Scientist: The target is a bacterial acylphosphatase, a small enzyme that hydrolyses acyl phosphates. The site lies mostly on two helices and an adjoining loop, and the binder is an antibody Fv.

The target sequence is: MPTVHYIIAGTVQGVGFRRFVMLNAQRLGLRGFVANLEDGTVECVAQGDMDTISELEMLLRQGPHHSDVTSITCTDVDNSRTYTQFRII

The starting antibody is: VH: QVQLLESGAELARPGASVKLSCKASGYDFGLYFMQWVRQRPGQGLEWIGAILPEFDLIRYSQKFKGKATLTADTSSSTASMQLSSLASEDSAVYYCARIEFYKDYWGQGTSVTVSS VL: DIQMTQSPSSLSASLGGKVTITCKANQDIGKYLAWYQHKPGKGPRLLIYYSSRLASGISSRFSGSGSGRDYSFSISNLEPEDAATYYCLQLYSPVNTFGGGTKLEIK

Modelled complex:
Amino acid sequence: MPTVHYIIAGTVQGVGFRRFVMLNAQRLGLRGFVANLEDGTVECVAQGDMDTISELEMLLRQGPHHSDVTSITCTDVDNSRTYTQFRII
Amino acid sequence: QVQLLESGAELARPGASVKLSCKASGYDFGLYFMQWVRQRPGQGLEWIGAILPEFDLIRYSQKFKGKATLTADTSSSTASMQLSSLASEDSAVYYCARIEFYKDYWGQGTSVTVSS
Amino acid sequence: DIQMTQSPSSLSASLGGKVTITCKANQDIGKYLAWYQHKPGKGPRLLIYYSSRLASGISSRFSGSGSGRDYSFSISNLEPEDAATYYCLQLYSPVNTFGGGTKLEIK
């Protein structure tokens, strides 16, 4: 199952970004997680259909009100783990 | 089944305002962007703006800032666009659409005619 | 707003032929580009998304390619019903932008 790892930089913590990601990923039927990292970035792992992952990536660039995404780094993951839901961690 | 039903044709005087509506059914209205697009006679498609109701997230093309105002009422699953200070160049067919990355749904279009 | 320059603005082609239409963005749009068909009296119809992926139910006579700023769309084995106006749409920015359109006539 395709899995992509994202690091999102910018004004992305404290602005509702993780909730925005979780709700959109869940409606898209994606699995994985979103988390704040100590360096001020947001980490997102999305697992599912590649068309749906690509739609989530488009949404990551938009972000919620008051966010400002300055960069997104993505990496395809050779992932043996299967996620059963999408969570904030 | 996703359906977008737009309000009826509008006839307006220059300088007036109109409010167009788009009633959605068959999906969770608040979680998807609703876009507005117009086509003037003999012209191409113009993207106006979009709203994501759950997040009150609203985007406008630069051309339509001050012209269009997007709102949504999640209790009635209705998106609305108010067009202000109407001029003859605002005569067009206006579409609401749910444009997703790999699929989309379009309303039937609403004709707006501004006559002097 | 991102500018999309679509060309040609019109073209005429024969049944069974092939046409190619291009769109150029004024910045990298990461393949977030769709192609639409629009006929009078009907709503726009999605043909291609993500630069090259065929939308559900669309004939493989339609194809797309490109990355970065430069994108192409082609129709092969032209049929009479392909007479329409075609548009690209960038979805990279939260503010989307259509290209100016290409009117295709079948002679």

Colleague: H: and L: mark the antibody's heavy and light chains, and target residues have no prefix. Numbering is sequential along each chain. All structures and outcomes here are computed, and none is confirmed by experiment. Each variant is compared with the parent, meaning the best design so far.

Scientist: H:Y102 in CDR-H3 only grazes D51, T52 and E55. Is H:Y102→S predicted to out-bind the parent?

Colleague: Yes, it is, and it becomes the parent. Serine keeps just a faint contact with D51. The ring probably adds bulk beside these polar residues without packing usefully.

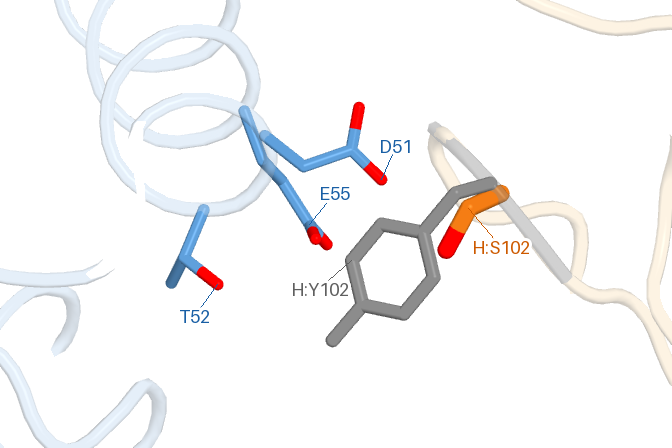
H:Y102→S beside D51, T52 and E55, with the old side chain gray, the new one orange and target residues blue. Throughout, dashed lines are the polar contacts of just the one model drawn; the discussion ignores those that don't recur across predictions.

Scientist: L:Y32 in CDR-L1 hydrogen-bonds to the S54 backbone and rests against M58. Does L:Y32→N improve predicted binding?

Colleague: No, it declines sharply, and no reliable pose emerges. Asparagine can hydrogen-bond, but it likely lacks both the reach to S54 and a broad face to cover M58.

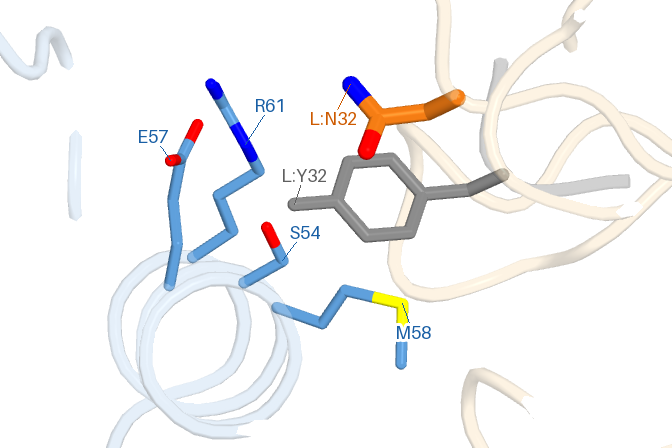
L:Y32→N with S54, E57, M58 and R61.

Scientist: L:Y92 in CDR-L3 lies against R61. Is L:Y92→N bad news in the predictions?

Colleague: Yes, binding suffers badly. Asparagine hardly reaches R61. L:Y32 now packs against that arginine, while H:R59 loses its hydrogen bond to the Q62 backbone. An aromatic face suits arginine's long chain and flat charged end, and a small amide is probably a poor replacement.

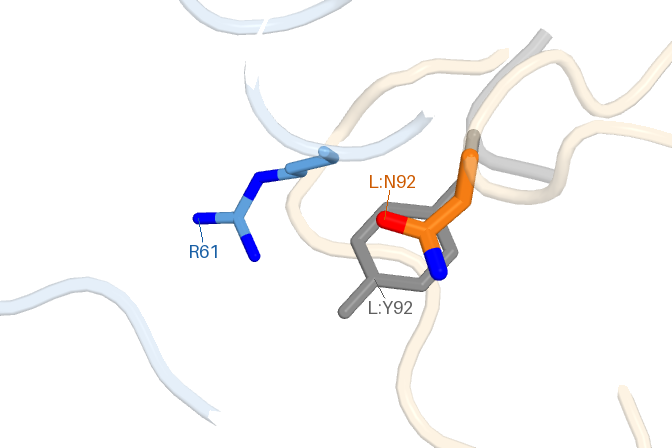
L:Y92→N next to R61.

Scientist: H:E100 in CDR-H3 sits close to E55, another negative charge. Can H:E100→R beat the parent in modelled binding?

Colleague: No, it falls far short, with no dependable pose. Reversing the charge looks attractive, but arginine may be too large here, or unwelcome near the target's R27. The contacts don't settle the cause.

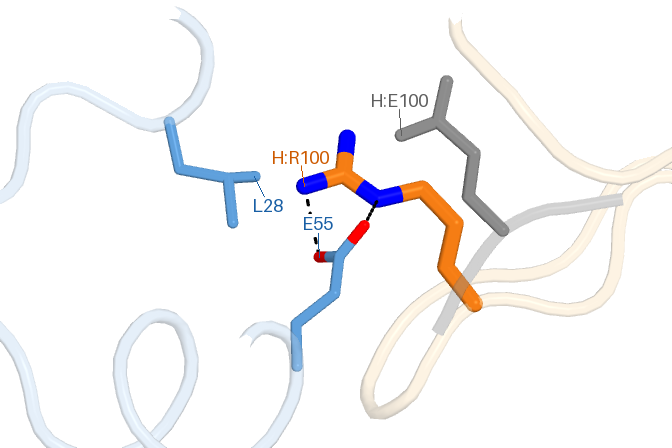
H:E100→R with L28 and E55.

Scientist: Its neighbour H:F101 packs against D51, S54, E55 and M58. Is binding expected to improve with H:F101→L?

Colleague: Yes, it improves, and the substitution is carried forward. Leucine keeps S54 and M58, and its backbone hydrogen-bonds to E55. H:R59 gains a hydrogen bond to Q62, and L:Y32 packs against S54 and bonds to E57. A smaller hydrophobic side chain seems to let both chains settle onto the helix.

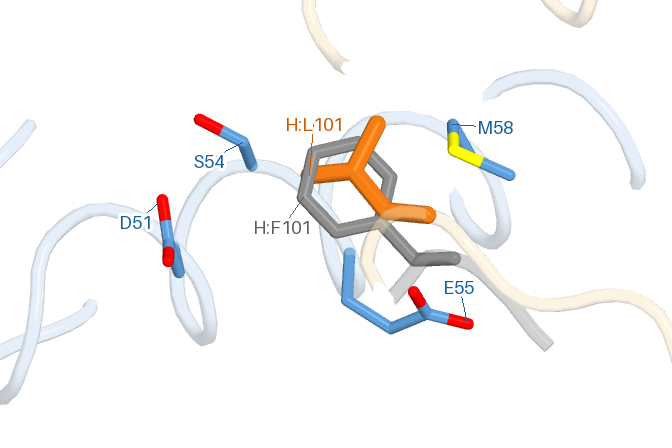
H:F101→L among D51, S54, E55 and M58.

Scientist: L:L91 in CDR-L3 also touches M58. Does L:L91→F hurt predicted binding?

Colleague: Yes, severely. Phenylalanine still meets M58, but the hydrogen bonds from H:R59 to Q62 and from the H:L101 backbone to E55 disappear. The larger ring may wedge the surfaces apart.

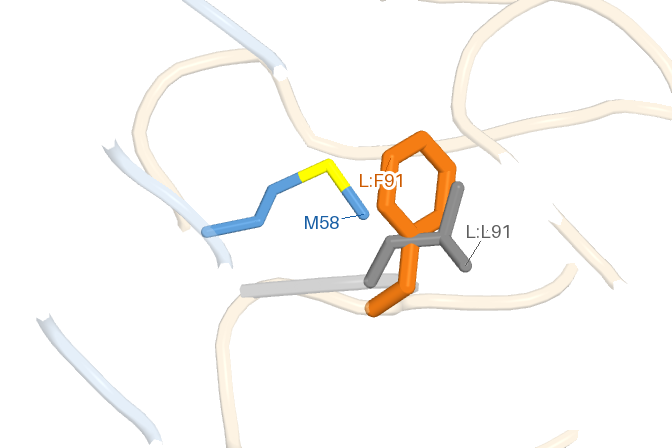
L:L91→F next to M58.

Scientist: H:F55 in CDR-H2 covers F20 and L23 on the other helix. Could H:F55→T outdo the parent in predicted binding?

Colleague: No, it falls well behind. Threonine makes no lasting contact, H:R59 loses a bond to Q62, and L:Y32 no longer packs against S54. This hydrophobic patch likely needs a large nonpolar partner, which may also steady the wider interface.

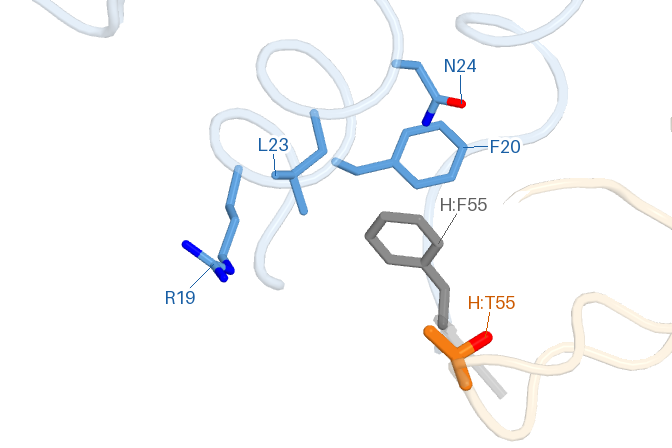
H:F55→T with R19, F20, L23 and N24.

Scientist: Nearby, H:L57 leans on F20. Does H:L57→I raise modelled binding?

Colleague: No, it is on a par, so leucine stays. Isoleucine touches F20 and also P64. This spot appears to accept either hydrophobic shape, and the added contact brings no clear benefit.

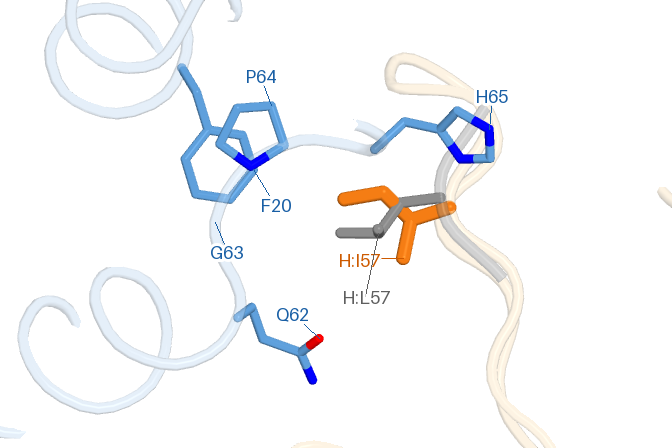
H:L57→I beside F20 and the loop from Q62 to H65.

Scientist: H:L101 packs against S54 and M58, with its backbone bonded to E55. Is the same swap here, H:L101→I, bad news for predicted binding?

Colleague: Yes, binding suffers. Isoleucine keeps those contacts and packs against E55 too, but L:L91 loses M58 and H:R59 loses its bond to the Q62 backbone. Branching next to the backbone probably disturbs the surrounding fit.

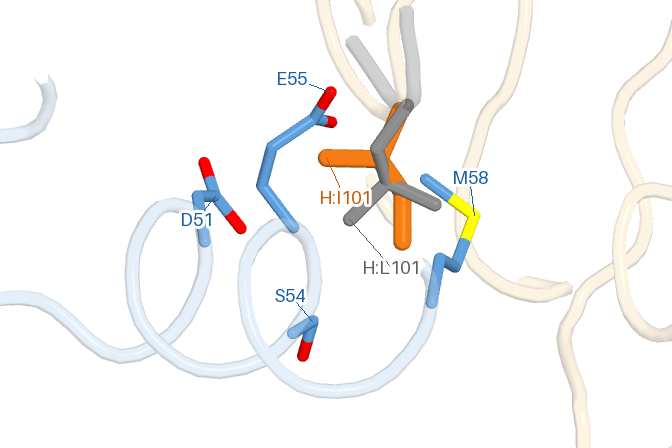
H:L101→I among D51, S54, E55 and M58.

Scientist: H:E100 still sits near the like charge of E55. Is H:E100→H expected to out-bind the parent?

Colleague: No, it falls far short, without a credible pose. Both a positive side chain and a mostly neutral one now fare badly here. Glutamate may support the loop's shape or offset nearby positive charge, though its contacts don't explain the preference.

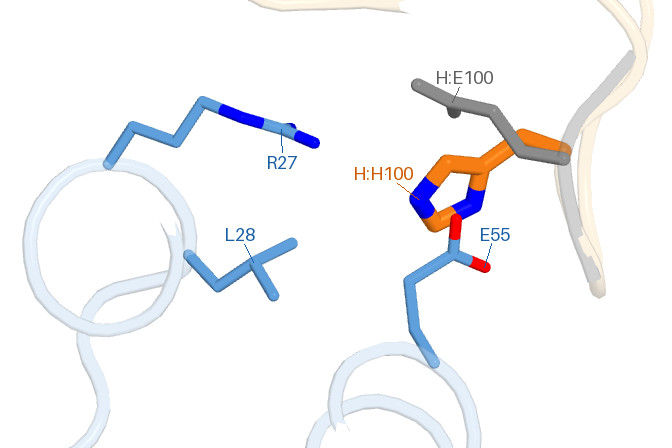
H:E100→H laid onto the parent's pose, with R27, L28 and E55.

Scientist: H:Y32 in CDR-H1 packs against R27. Does predicted binding improve with H:Y32→R?

Colleague: No, it declines. Arginine still lies against R27, but brings two positive charges together. Tyrosine presumably offers the packing without that repulsion.

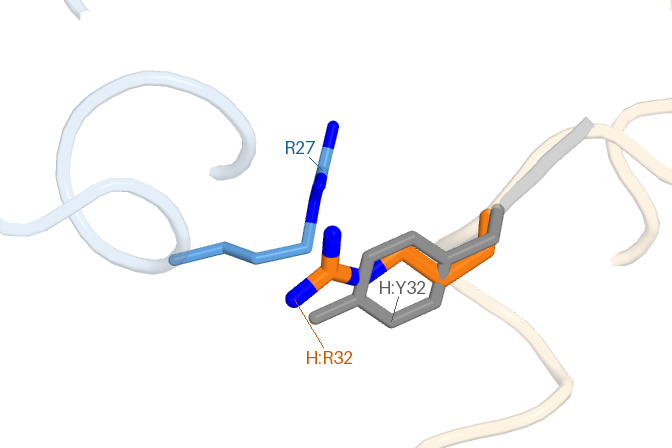
H:Y32→R next to R27.

Scientist: Back to L:Y92, resting on R61. Does L:Y92→D harm modelled binding?

Colleague: Yes, heavily, and the pose becomes uncertain. Aspartate could in principle pair with arginine, but it is as short as asparagine. Both results suggest that the ring's reach and surface matter more than a complementary charge.

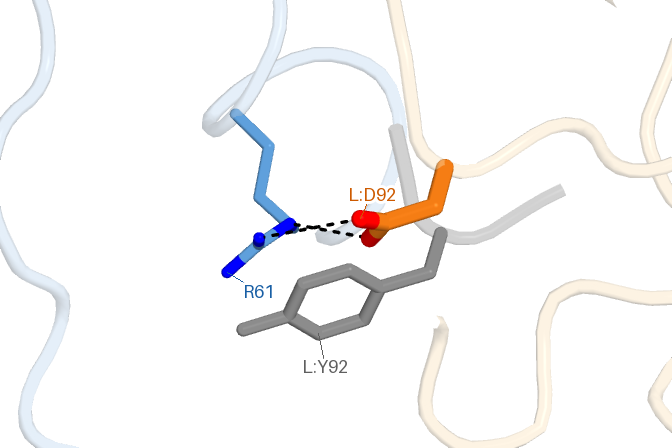
L:Y92→D next to R61.

Scientist: L:L91 makes its nonpolar contact with M58. Can L:L91→E surpass the parent in predicted binding?

Colleague: No, it trails far behind and has no trustworthy pose. Burying a charge against methionine is likely costly. Taken with phenylalanine, this suggests the position needs both hydrophobicity and moderate size.

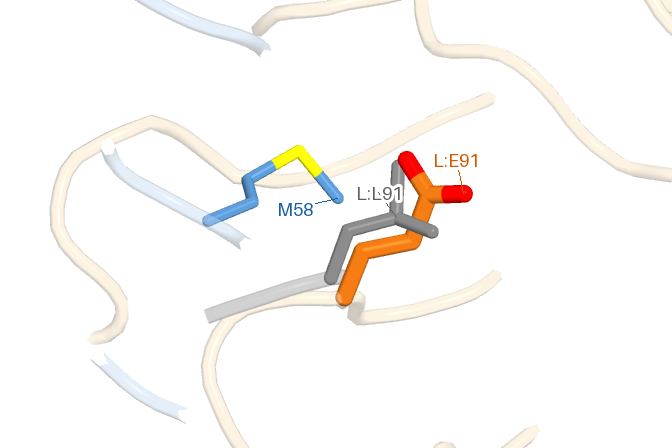
L:L91→E next to M58.

Scientist: H:L101 sits on S54 and M58, with acidic D51 and E55 close by. Is binding predicted to improve with H:L101→R?

Colleague: No, it drops steeply, and no convincing pose is found. Despite the nearby acids, a long charged side chain probably cannot fit the space beside M58 that leucine fills.

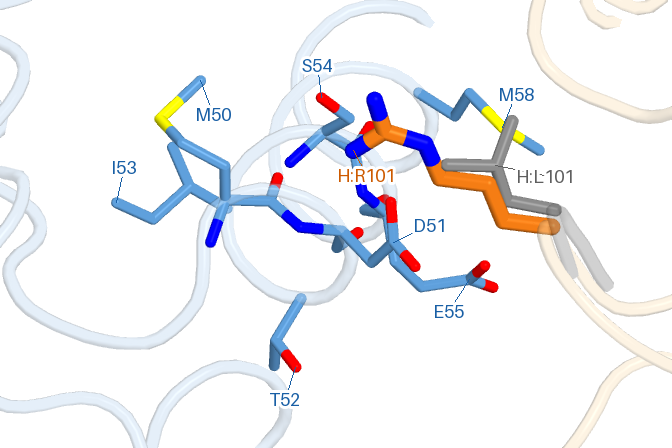
H:L101→R laid onto the parent's pose, with D51, S54, E55 and M58.

Scientist: H:L57 touches F20 near the target's loop. Is H:L57→K bad news in the predictions?

Colleague: Yes, binding suffers greatly, even though new contacts appear. Lysine hydrogen-bonds to the backbone of Q62, G63 and P64, and packs against the latter two. H:L52 takes over at F20, the H:D56 backbone bonds to H65, and H:E100 forms a salt bridge with R27. But H:R59 loses its bonds to Q62. The interface seems to rearrange, and the new polar contacts apparently don't repay what is lost.

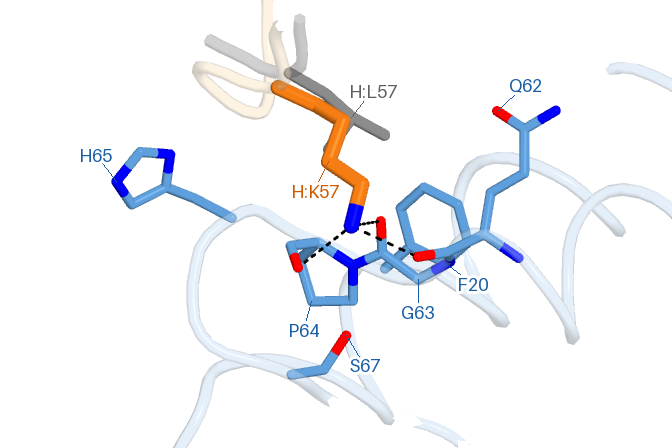
H:L57→K with F20, Q62, G63, P64 and H65.

Scientist: H:D28 in CDR-H1 has no regular contact with the target. Could H:D28→N out-bind the parent in the predictions?

Colleague: No, it ties, and aspartate stays. Asparagine makes no lasting contact either, although L:R53 now packs against D51. The position is probably too distant for its charge to matter much.

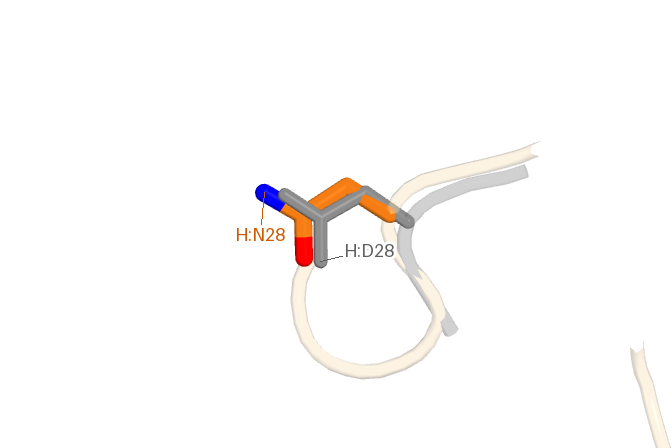
H:D28→N, with no target residue close enough to be drawn.

Scientist: H:E54 in CDR-H2 forms a salt bridge with R19 in the starting design, but has no stable contact in the parent. Does H:E54→F improve expected binding?

Colleague: Yes, it improves, and the substitution is kept. Phenylalanine only brushes R19 and L23. It may extend the nonpolar surface beside H:F55 or remove an unpaired charge, but such light contacts don't fully explain the gain.

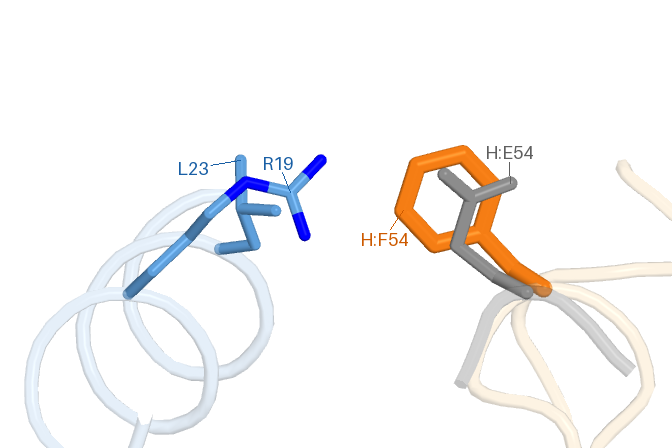
H:E54→F beside R19 and L23.

Scientist: Which design comes out best overall?

Colleague: The one carrying H:Y102→S + H:F101→L + H:E54→F. It is predicted to bind far better than the start, and its interface is modelled with confidence.

Its sequence is: VH: QVQLLESGAELARPGASVKLSCKASGYDFGLYFMQWVRQRPGQGLEWIGAILPFFDLIRYSQKFKGKATLTADTSSSTASMQLSSLASEDSAVYYCARIELSKDYWGQGTSVTVSS VL: DIQMTQSPSSLSASLGGKVTITCKANQDIGKYLAWYQHKPGKGPRLLIYYSSRLASGISSRFSGSGSGRDYSFSISNLEPEDAATYYCLQLYSPVNTFGGGTKLEIK

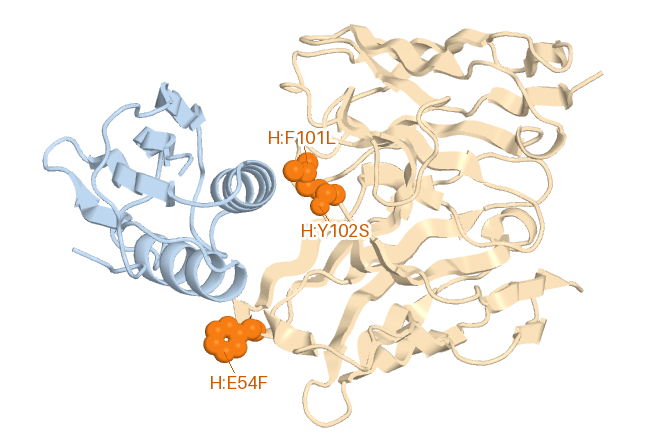
The whole final complex, with the target pale blue, the binder pale orange and the side chains that differ from the start as orange spheres.

Scientist: So what does this target want from a binder?

Colleague: The predictions favor close, well-sized packing around M58: leucines at H:101 and L:91, and tyrosine at L:32, which also hydrogen-bonds to S54 and E57. They favor tyrosines against the target's arginines, L:Y92 on R61 and H:Y32 on R27. The F20 and L23 patch suits an aromatic at H:55, with leucine or isoleucine at H:57 and phenylalanine at the edge at H:54. Serine is preferred to tyrosine at H:102, and glutamate is best retained at H:100 despite E55.

Hydrogen bonds from H:R59 to Q62 are lost in several variants predicted to be weaker, and L:Y49 and L:R53 hold D51, though none of these positions is tested directly. The predictions disfavor shrinking the contacting tyrosines or H:F55 to small polar residues, adding bulk at L:91, branching near the backbone at H:101, and putting charges in place of hydrophobic packing, even when an opposite charge lies nearby.